# A nanobody against the BRCT domain of a DNA ligase

The binder covers a patch formed largely by the two ends of its target, the BRCT domain of DNA ligase from Pelotomaculum thermopropionicum. A glycine-rich N-terminal loop lies on one side, and the C-terminal helix and its tail lie on the other. All structures and binding changes here are a computational model's predictions, not observations.

Target sequence: EGGGPLNGKVFVLTGVLKDFSRQQAQELIESLGGRISSSVSRNTDFVVAGENPGSKYEKALTLGVKILDENEFRELTGRK

Starting nanobody (VHH): EVQLVESGGGLVQAGGSLRLSCVASGINISTHTLAWYRQPPGNERDWVATIEGERLSYADSVKGRFTVSRDNAKNTLYLQMNSLEPEDTATYYCWDLQNIIWGQGTLVTVSS

Predicted complex (target, then binder):
Amino acid sequence: EGGGPLNGKVFVLTGVLKDFSRQQAQELIESLGGRISSSVSRNTDFVVAGENPGSKYEKALTLGVKILDENEFRELTGRK
Amino acid sequence: EVQLVESGGGLVQAGGSLRLSCVASGINISTHTLAWYRQPPGNERDWVATIEGERLSYADSVKGRFTVSRDNAKNTLYLQMNSLEPEDTATYYCWDLQNIIWGQGTLVTVSS
């Protein structure tokens, strides 16, 4: 059975993470069952915002999508 | 306030079995995504198993040996661990996705 703790959850990445490349963050999310989307919508569960986030951050605020900083992302995924 | 409290850890010989419990307060576990993670000594936390509604999922390393379940009347999540191996030695944590909350962990040591 596929899945994981983030099964069915949709993530959008924005900005630059200190300890993860975009590819590393994407692979971690996917290994835990999550999916990456290129755009923020009402179906987005989390926006992970690094430094200097762009318009995706603003859209998340407008739509009320939960925004995680890098520390919160590490906690969500079981990384320190 | 949301709390998760793990228990049931201990020392067990390889090939043995152990059942872990995670008692939740402040949430109704029947509507949450709950998981078990484990942290082997000196390593990162690794995902073990998840329960969401009727869906159960497991890491490849534990499939067929571990079973996650819950008792909604007791608001308790369980992890039944069978055919334990020394590599299963870790602190086991209960986790709630919706609140991003961890328990304090319970230590499982599997001796050869």

Numbering runs sequentially along each chain and follows no antibody scheme. At the start, the binder's Tyr37, Trp47, Thr50 and Trp95 surround the target's Pro5. Binder residues Trp95, Ile100 and Trp102 meet the helix end around target Glu75 and Leu76, while the binder's Glu44 and Arg45 hold Arg79 in the tail. Each candidate is built on the template, meaning the best design so far, and compared with it.

## The CDR faces of the interface

Tyr58→Phe, in the binder's CDR2, is predicted to favor binding. The tyrosine only grazes the target's Glu1, and phenylalanine, which keeps the ring without the hydroxyl, makes no lasting contact. The contacts do not explain the gain. This candidate becomes the template.

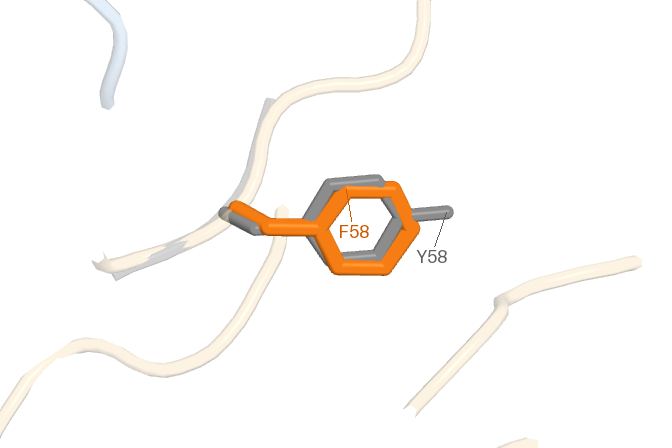
Tyr58→Phe, with the old side chain in gray and the new one in orange; target residues, blue in these close-ups, are too distant to appear here. Here and below, any dashes link polar atoms that lie close in one sampled model; the text follows the consensus of the predictions, so the two can differ.

Under Trp95→Asn + Leu97→Phe + Ile100→Lys, the modelled interaction is strongly disfavored. In the template these CDR3 residues rest against the target: Trp95 on Pro5 and Leu76, Leu97 on Lys9, and Ile100 on Glu75 and Leu76. The candidate has no reliable binding geometry. Losing a broad ring and putting a charge beside a leucine could both hurt, but the three effects cannot be separated.

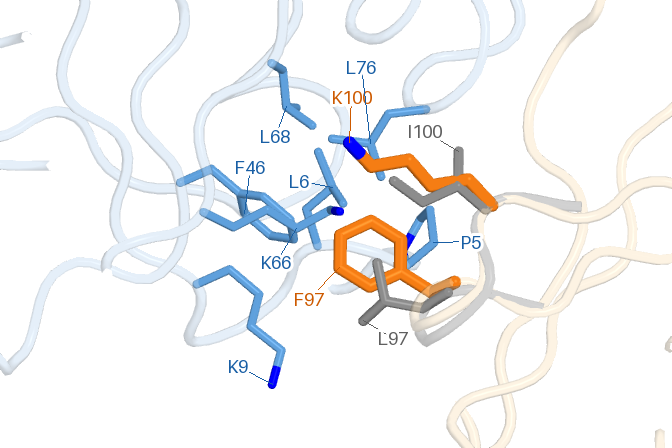
Ile100→Lys and Leu97→Phe, overlaid on the template's pose near target Pro5, Lys9, Phe46 and Leu76.

My read on Ala35→Ser + Arg55→Leu + Ser57→Pro is probably a large loss in predicted affinity. Ala35 in CDR1 brushes the target's Pro5, and Arg55 in CDR2 brushes its Asn7. Ser57 hydrogen-bonds to the backbone of target Gly4. Proline cannot donate such a bond and also constrains the backbone, which may be part of why the model no longer places the binder with confidence.

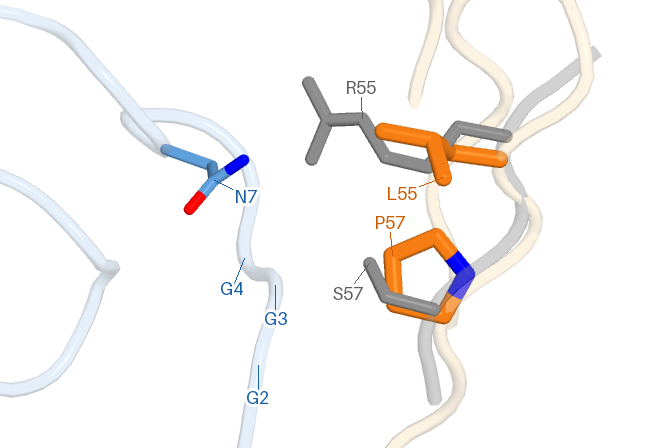
Ser57→Pro and Arg55→Leu beside target Gly2, Gly3, Gly4 and Asn7.

With Ala35→Tyr + Leu97→Met + Ile100→Leu, computed binding weakens sharply. The original residues lie at the target's Pro5, Lys9 and helix end respectively, and the candidate finds no dependable pose. A tyrosine may crowd the space that alanine occupies, although the two milder-looking CDR3 replacements could matter as much.

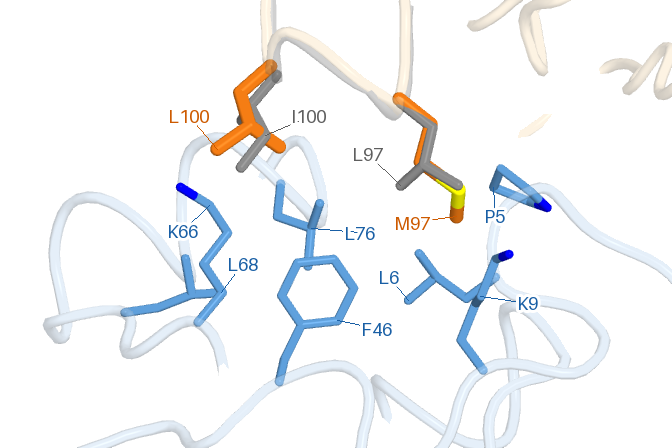
Ile100→Leu and Leu97→Met, overlaid on the template's pose near target Lys9, Phe46, Lys66 and Leu76.

Leu97→Val in CDR3 is predicted to disfavor binding heavily. Leucine lies against the target's Lys9, whose long hydrocarbon stem can serve as a nonpolar surface. Valine is shorter and branches closer to the backbone, so it may fail to reach or may alter the loop. This one replacement leaves the pose uncertain, and the template still carries only Phe58.

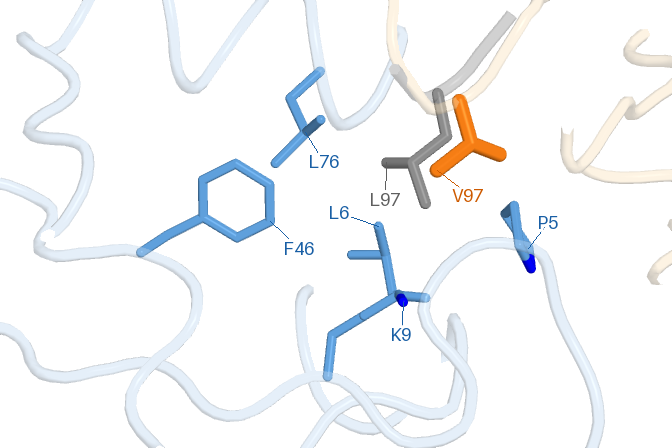
Leu97→Val, overlaid on the template's pose near target Pro5, Leu6, Lys9 and Phe46.

## Position 50 and the glycine–proline stretch

Under Thr50→Asn, interaction with the target is expected to be much less favorable. This CDR2 threonine sits against the target's Pro5, and with asparagine no convincing complex emerges. Trading a methyl-bearing side chain for a polar amide plausibly makes a poorer partner for the proline ring.

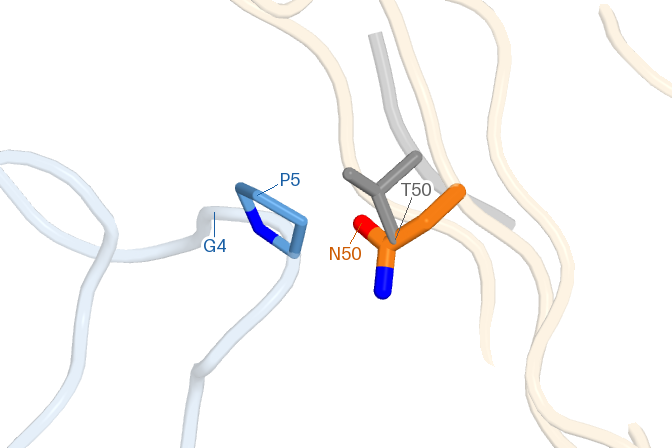
Thr50→Asn next to target Gly4 and Pro5.

For Thr50→Gln, my reading of the prediction is probably another large loss in affinity. Glutamine offers more reach than threonine at the target's Pro5, but it is flexible and ends in an amide. The pose is again unresolved, which suggests that length alone does not help.

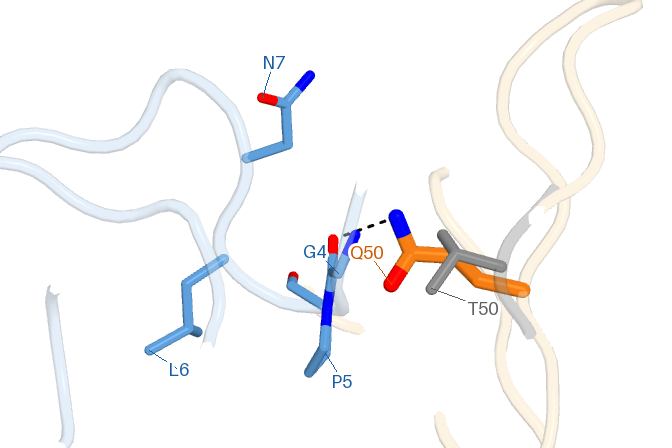
Thr50→Gln beside target Gly4, Pro5, Leu6 and Asn7.

With Thr50→Tyr, predicted binding improves. Where threonine meets only Pro5 of the target, tyrosine covers both Gly4 and Pro5 and hydrogen-bonds to the Gly4 backbone. Aromatic rings pair well with proline, and glycine leaves its backbone accessible, which likely explains the fit.

The binder's Ser57 gives up its own bond to Gly4, but other contacts grow. Binder Ala35 now settles against target Pro5, while binder Trp95 gains contact with Leu6 and a hydrogen bond to the Leu76 backbone. Tyr50 joins Phe58 in the template.

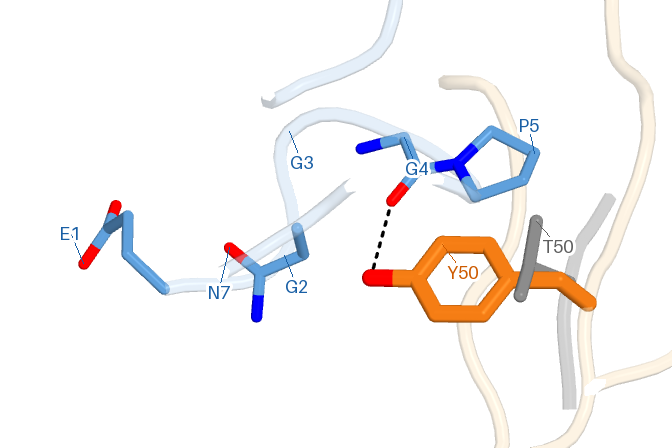
Thr50→Tyr along the target's N-terminal loop, including Gly3, Gly4, Pro5 and Asn7.

## The helix end and the neighboring loop

Arg55→Leu + Gln98→Glu + Ile100→Val is computed to disfavor binding strongly. Binder positions 55 and 98 have no persistent target contact before or after. Val100 touches the target's Glu75 and Leu76, just as isoleucine does. These contacts leave the drop unexplained.

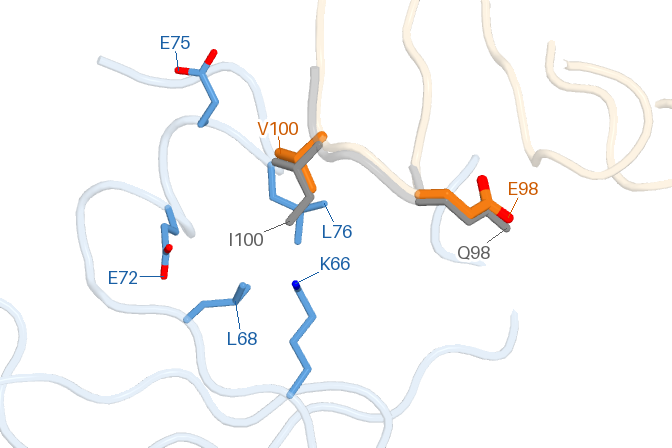
Ile100→Val and Gln98→Glu near target Lys66, Glu72, Glu75 and Leu76.

Under Ile100→Leu alone, the modelled interaction is again strongly disfavored. Leucine keeps contact with the target's Leu76 but loses Glu75. The binder's Tyr50 and Trp95 lose their hydrogen bonds to the target backbone, and Ala35 comes off Pro5, although Trp95 gains packing against Leu76. Moving one branch point along the side chain appears to unsettle both halves of the interface.

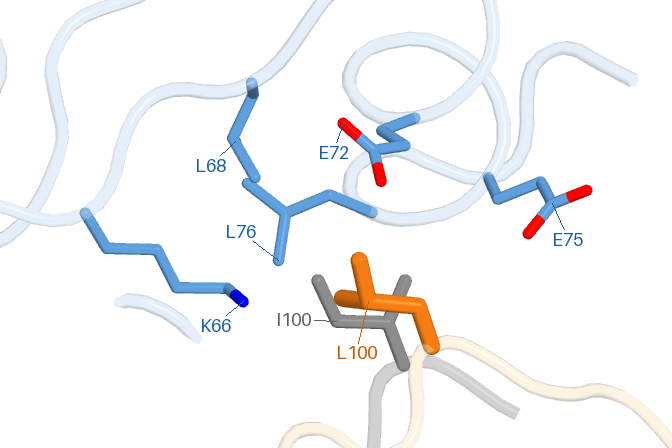
Ile100→Leu beside target Leu68, Glu72, Glu75 and Leu76.

My read on Tyr50→Leu is probably a steep fall in predicted affinity. Leucine is nonpolar, but it has neither a flat ring to lay over the target's Gly4 and Pro5 nor a side-chain group to bond with Gly4. No trustworthy pose remains, so hydrophobicity by itself seems insufficient here.

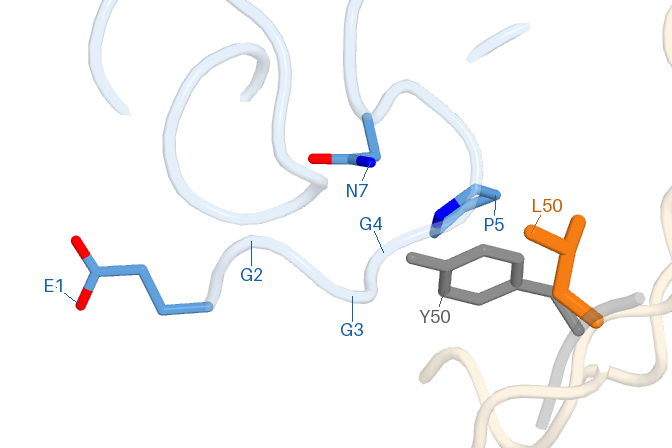
Tyr50→Leu near target Gly3, Gly4, Pro5 and Asn7.

With Ile100→Val alone, computed binding weakens greatly. Valine keeps both contacts, with target Glu75 and Leu76, but binder Ala35 no longer rests on Pro5. Removing one carbon may shift how the binder sits in this template, though the contacts account poorly for so large a loss.

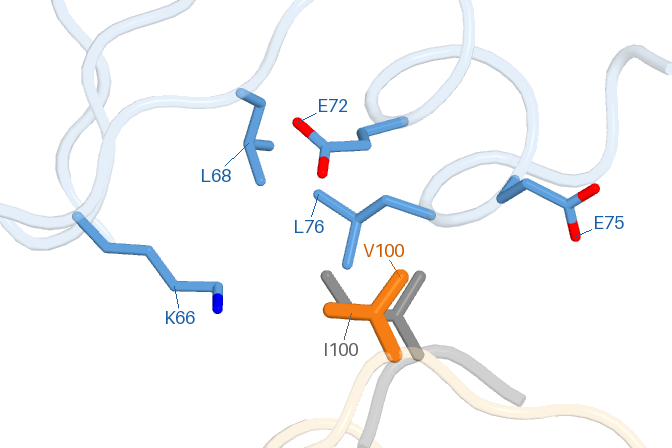
Ile100→Val beside target Leu68, Glu72, Glu75 and Leu76.

Gln98→Glu has a roughly neutral influence on predicted binding. Neither side chain at this CDR3 position keeps up a contact with the target, so the added negative charge apparently has little to act on. The template retains Gln98.

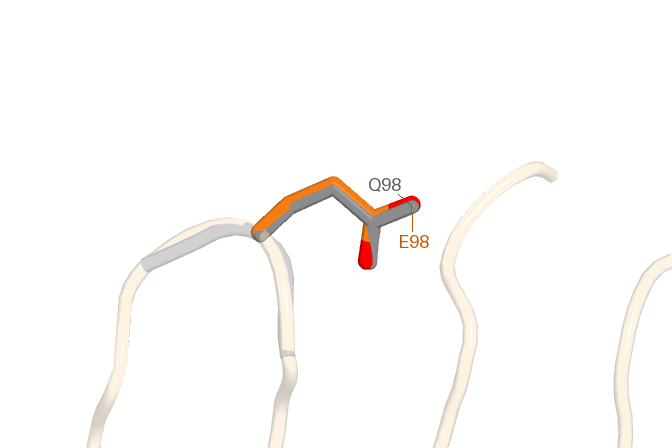
Gln98→Glu, with no target residue near enough to be shown.

## CDR2 against the N-terminal loop

Under Tyr50→His, the interaction is predicted to be heavily disfavored. Histidine preserves an aromatic ring, but a smaller and more polar one. It may be unable to cover the target's Pro5 and reach the Gly4 backbone as tyrosine does, and the model cannot settle on a pose.

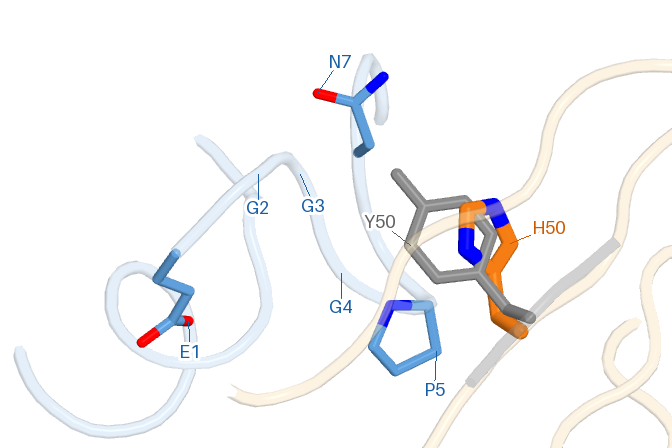
Tyr50→His near target Gly3, Gly4, Pro5 and Asn7.

I read Tyr50→Asp + Ser57→Met + Ile100→Thr as probably a major loss in modelled affinity. In the template, Tyr50 holds target Gly4 and Pro5, Ser57 skims Gly2, and Ile100 meets Glu75 and Leu76. The candidate has no credible docked arrangement. It makes two packing positions smaller and more polar at once, a plausible cause, though no single replacement can be blamed.

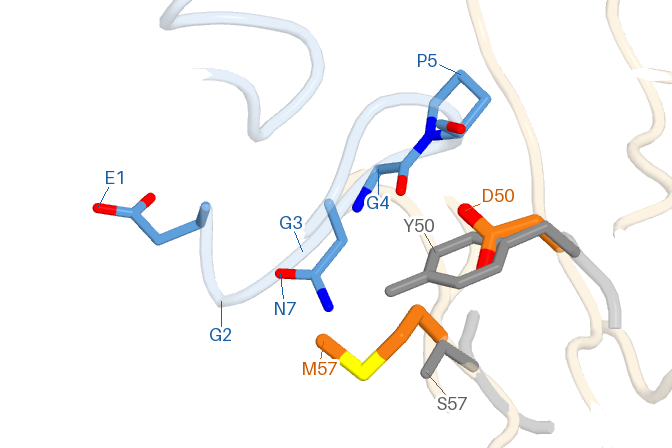
Tyr50→Asp and Ser57→Met along target Gly2, Gly3, Gly4 and Pro5.

With Thr31→Ser + Tyr50→Thr + Gln98→Pro, predicted binding weakens considerably. Binder positions 31 and 98 stay out of steady contact. Thr50 touches the target's Gly4 and Pro5 but lacks tyrosine's hydrogen bond. Binder Ser57 recovers its bond to Gly4, and Ala35 loses its packing on Pro5. This partly reverses the rearrangement that came with Tyr50, although the other two replacements may contribute to the loss.

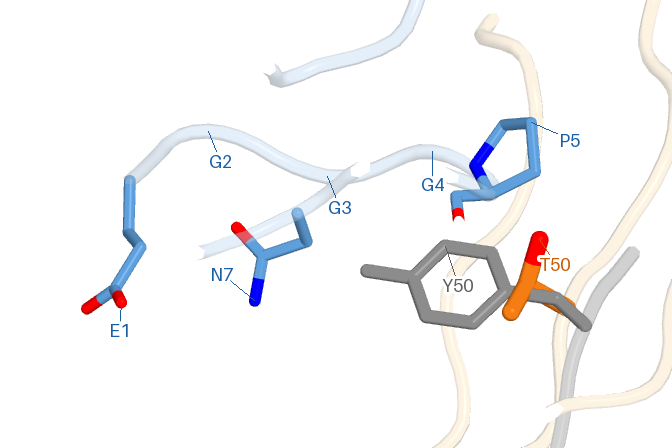
Tyr50→Thr near target Gly3, Gly4, Pro5 and Asn7.

## The CDR3 loop and its surroundings

Gln98→Glu + Asn99→Pro + Ile100→Val in CDR3 is predicted to favor binding. Glu98 now just reaches the target's Lys66, an opposite charge, but the contact is marginal. Position 99 has no sustained target contact as either residue, and Val100 keeps the packing against target Glu75 and Leu76.

Separately, Glu98 is neutral and Val100 is very costly in the model. Proline may therefore shape the loop so that valine fits. That is an inference, since Pro99 is never tried alone and the contacts change little. All three replacements enter the template.

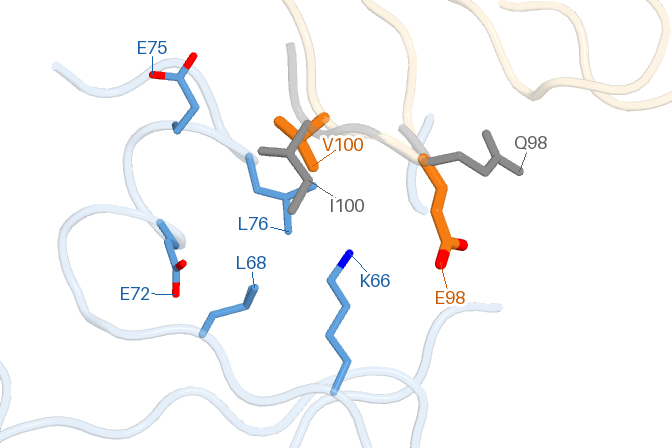
Ile100→Val and Gln98→Glu near target Lys66, Leu68, Glu75 and Leu76.

Under Tyr50→His + Trp95→Met + Glu98→Tyr, the computed interaction is strongly disfavored. The candidate removes Tyr50 from the target's Gly4 and Pro5, and replaces the Glu98 that grazes Lys66. It also removes Trp95, which lies against target Pro5 and Leu6 and bonds to the Leu76 backbone. No pose is well supported. His50 alone is very costly in the previous template, so the share of the other replacements is unknown.

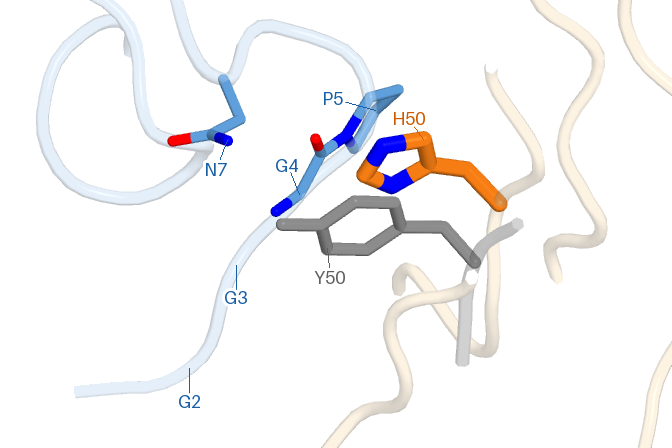
Tyr50→His beside target Gly2, Gly3, Gly4, Pro5 and Asn7.

## The whole interface

The best design overall carries Thr50→Tyr + Tyr58→Phe + Gln98→Glu + Asn99→Pro + Ile100→Val. It is predicted to bind far better than the starting nanobody, and its interface is modelled with confidence.

Final sequence: EVQLVESGGGLVQAGGSLRLSCVASGINISTHTLAWYRQPPGNERDWVAYIEGERLSFADSVKGRFTVSRDNAKNTLYLQMNSLEPEDTATYYCWDLEPVIWGQGTLVTVSS

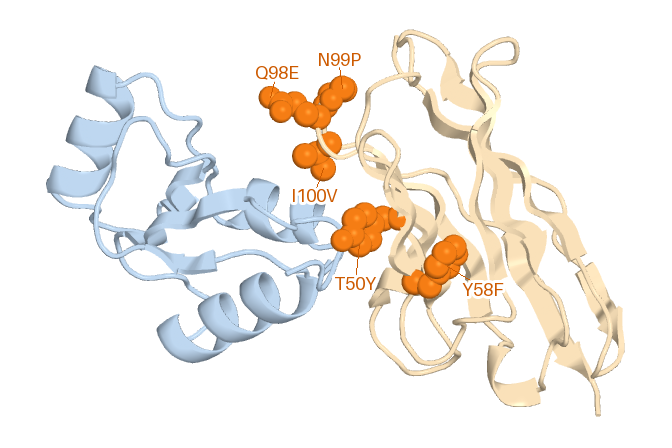
The final complex, with the target in pale blue, the binder in pale orange and the side chains that differ from the start as orange spheres.

The predictions favor a largely aromatic cradle for the target's Pro5, built from binder Tyr37, Trp47, Tyr50 and Trp95, with a small Ala35 alongside. Tyr37 also reaches target Leu32, and Trp47 covers Gly3 and Gly4. At position 50 they prefer tyrosine, which combines a broad ring with a bond to the Gly4 backbone. Threonine supports a weaker predicted complex, while asparagine, glutamine, leucine and histidine each cost the pose.

At the helix end, the favored design pairs tryptophans with the target's backbone: Trp95 bonds to Leu76, and Trp102 to Glu75. Position 100 suits a nonpolar side chain branched at its first carbon, either isoleucine or, in the company of Glu98 and Pro99, valine. In the tail, target Arg79 takes a salt bridge from binder Glu44 and a backbone hydrogen bond from Arg45, which also sits near the like charge of target Lys80. These framework contacts are never varied, so their worth is untested.

Away from the main contacts, the predictions favor Phe58 over tyrosine for reasons the interface does not reveal. They argue against shortening Leu97 to valine, putting leucine at position 100, or using valine there without the accompanying loop changes. Every candidate that replaces Trp95 or Ala35 also fares badly, though always with other replacements present, so both are best kept.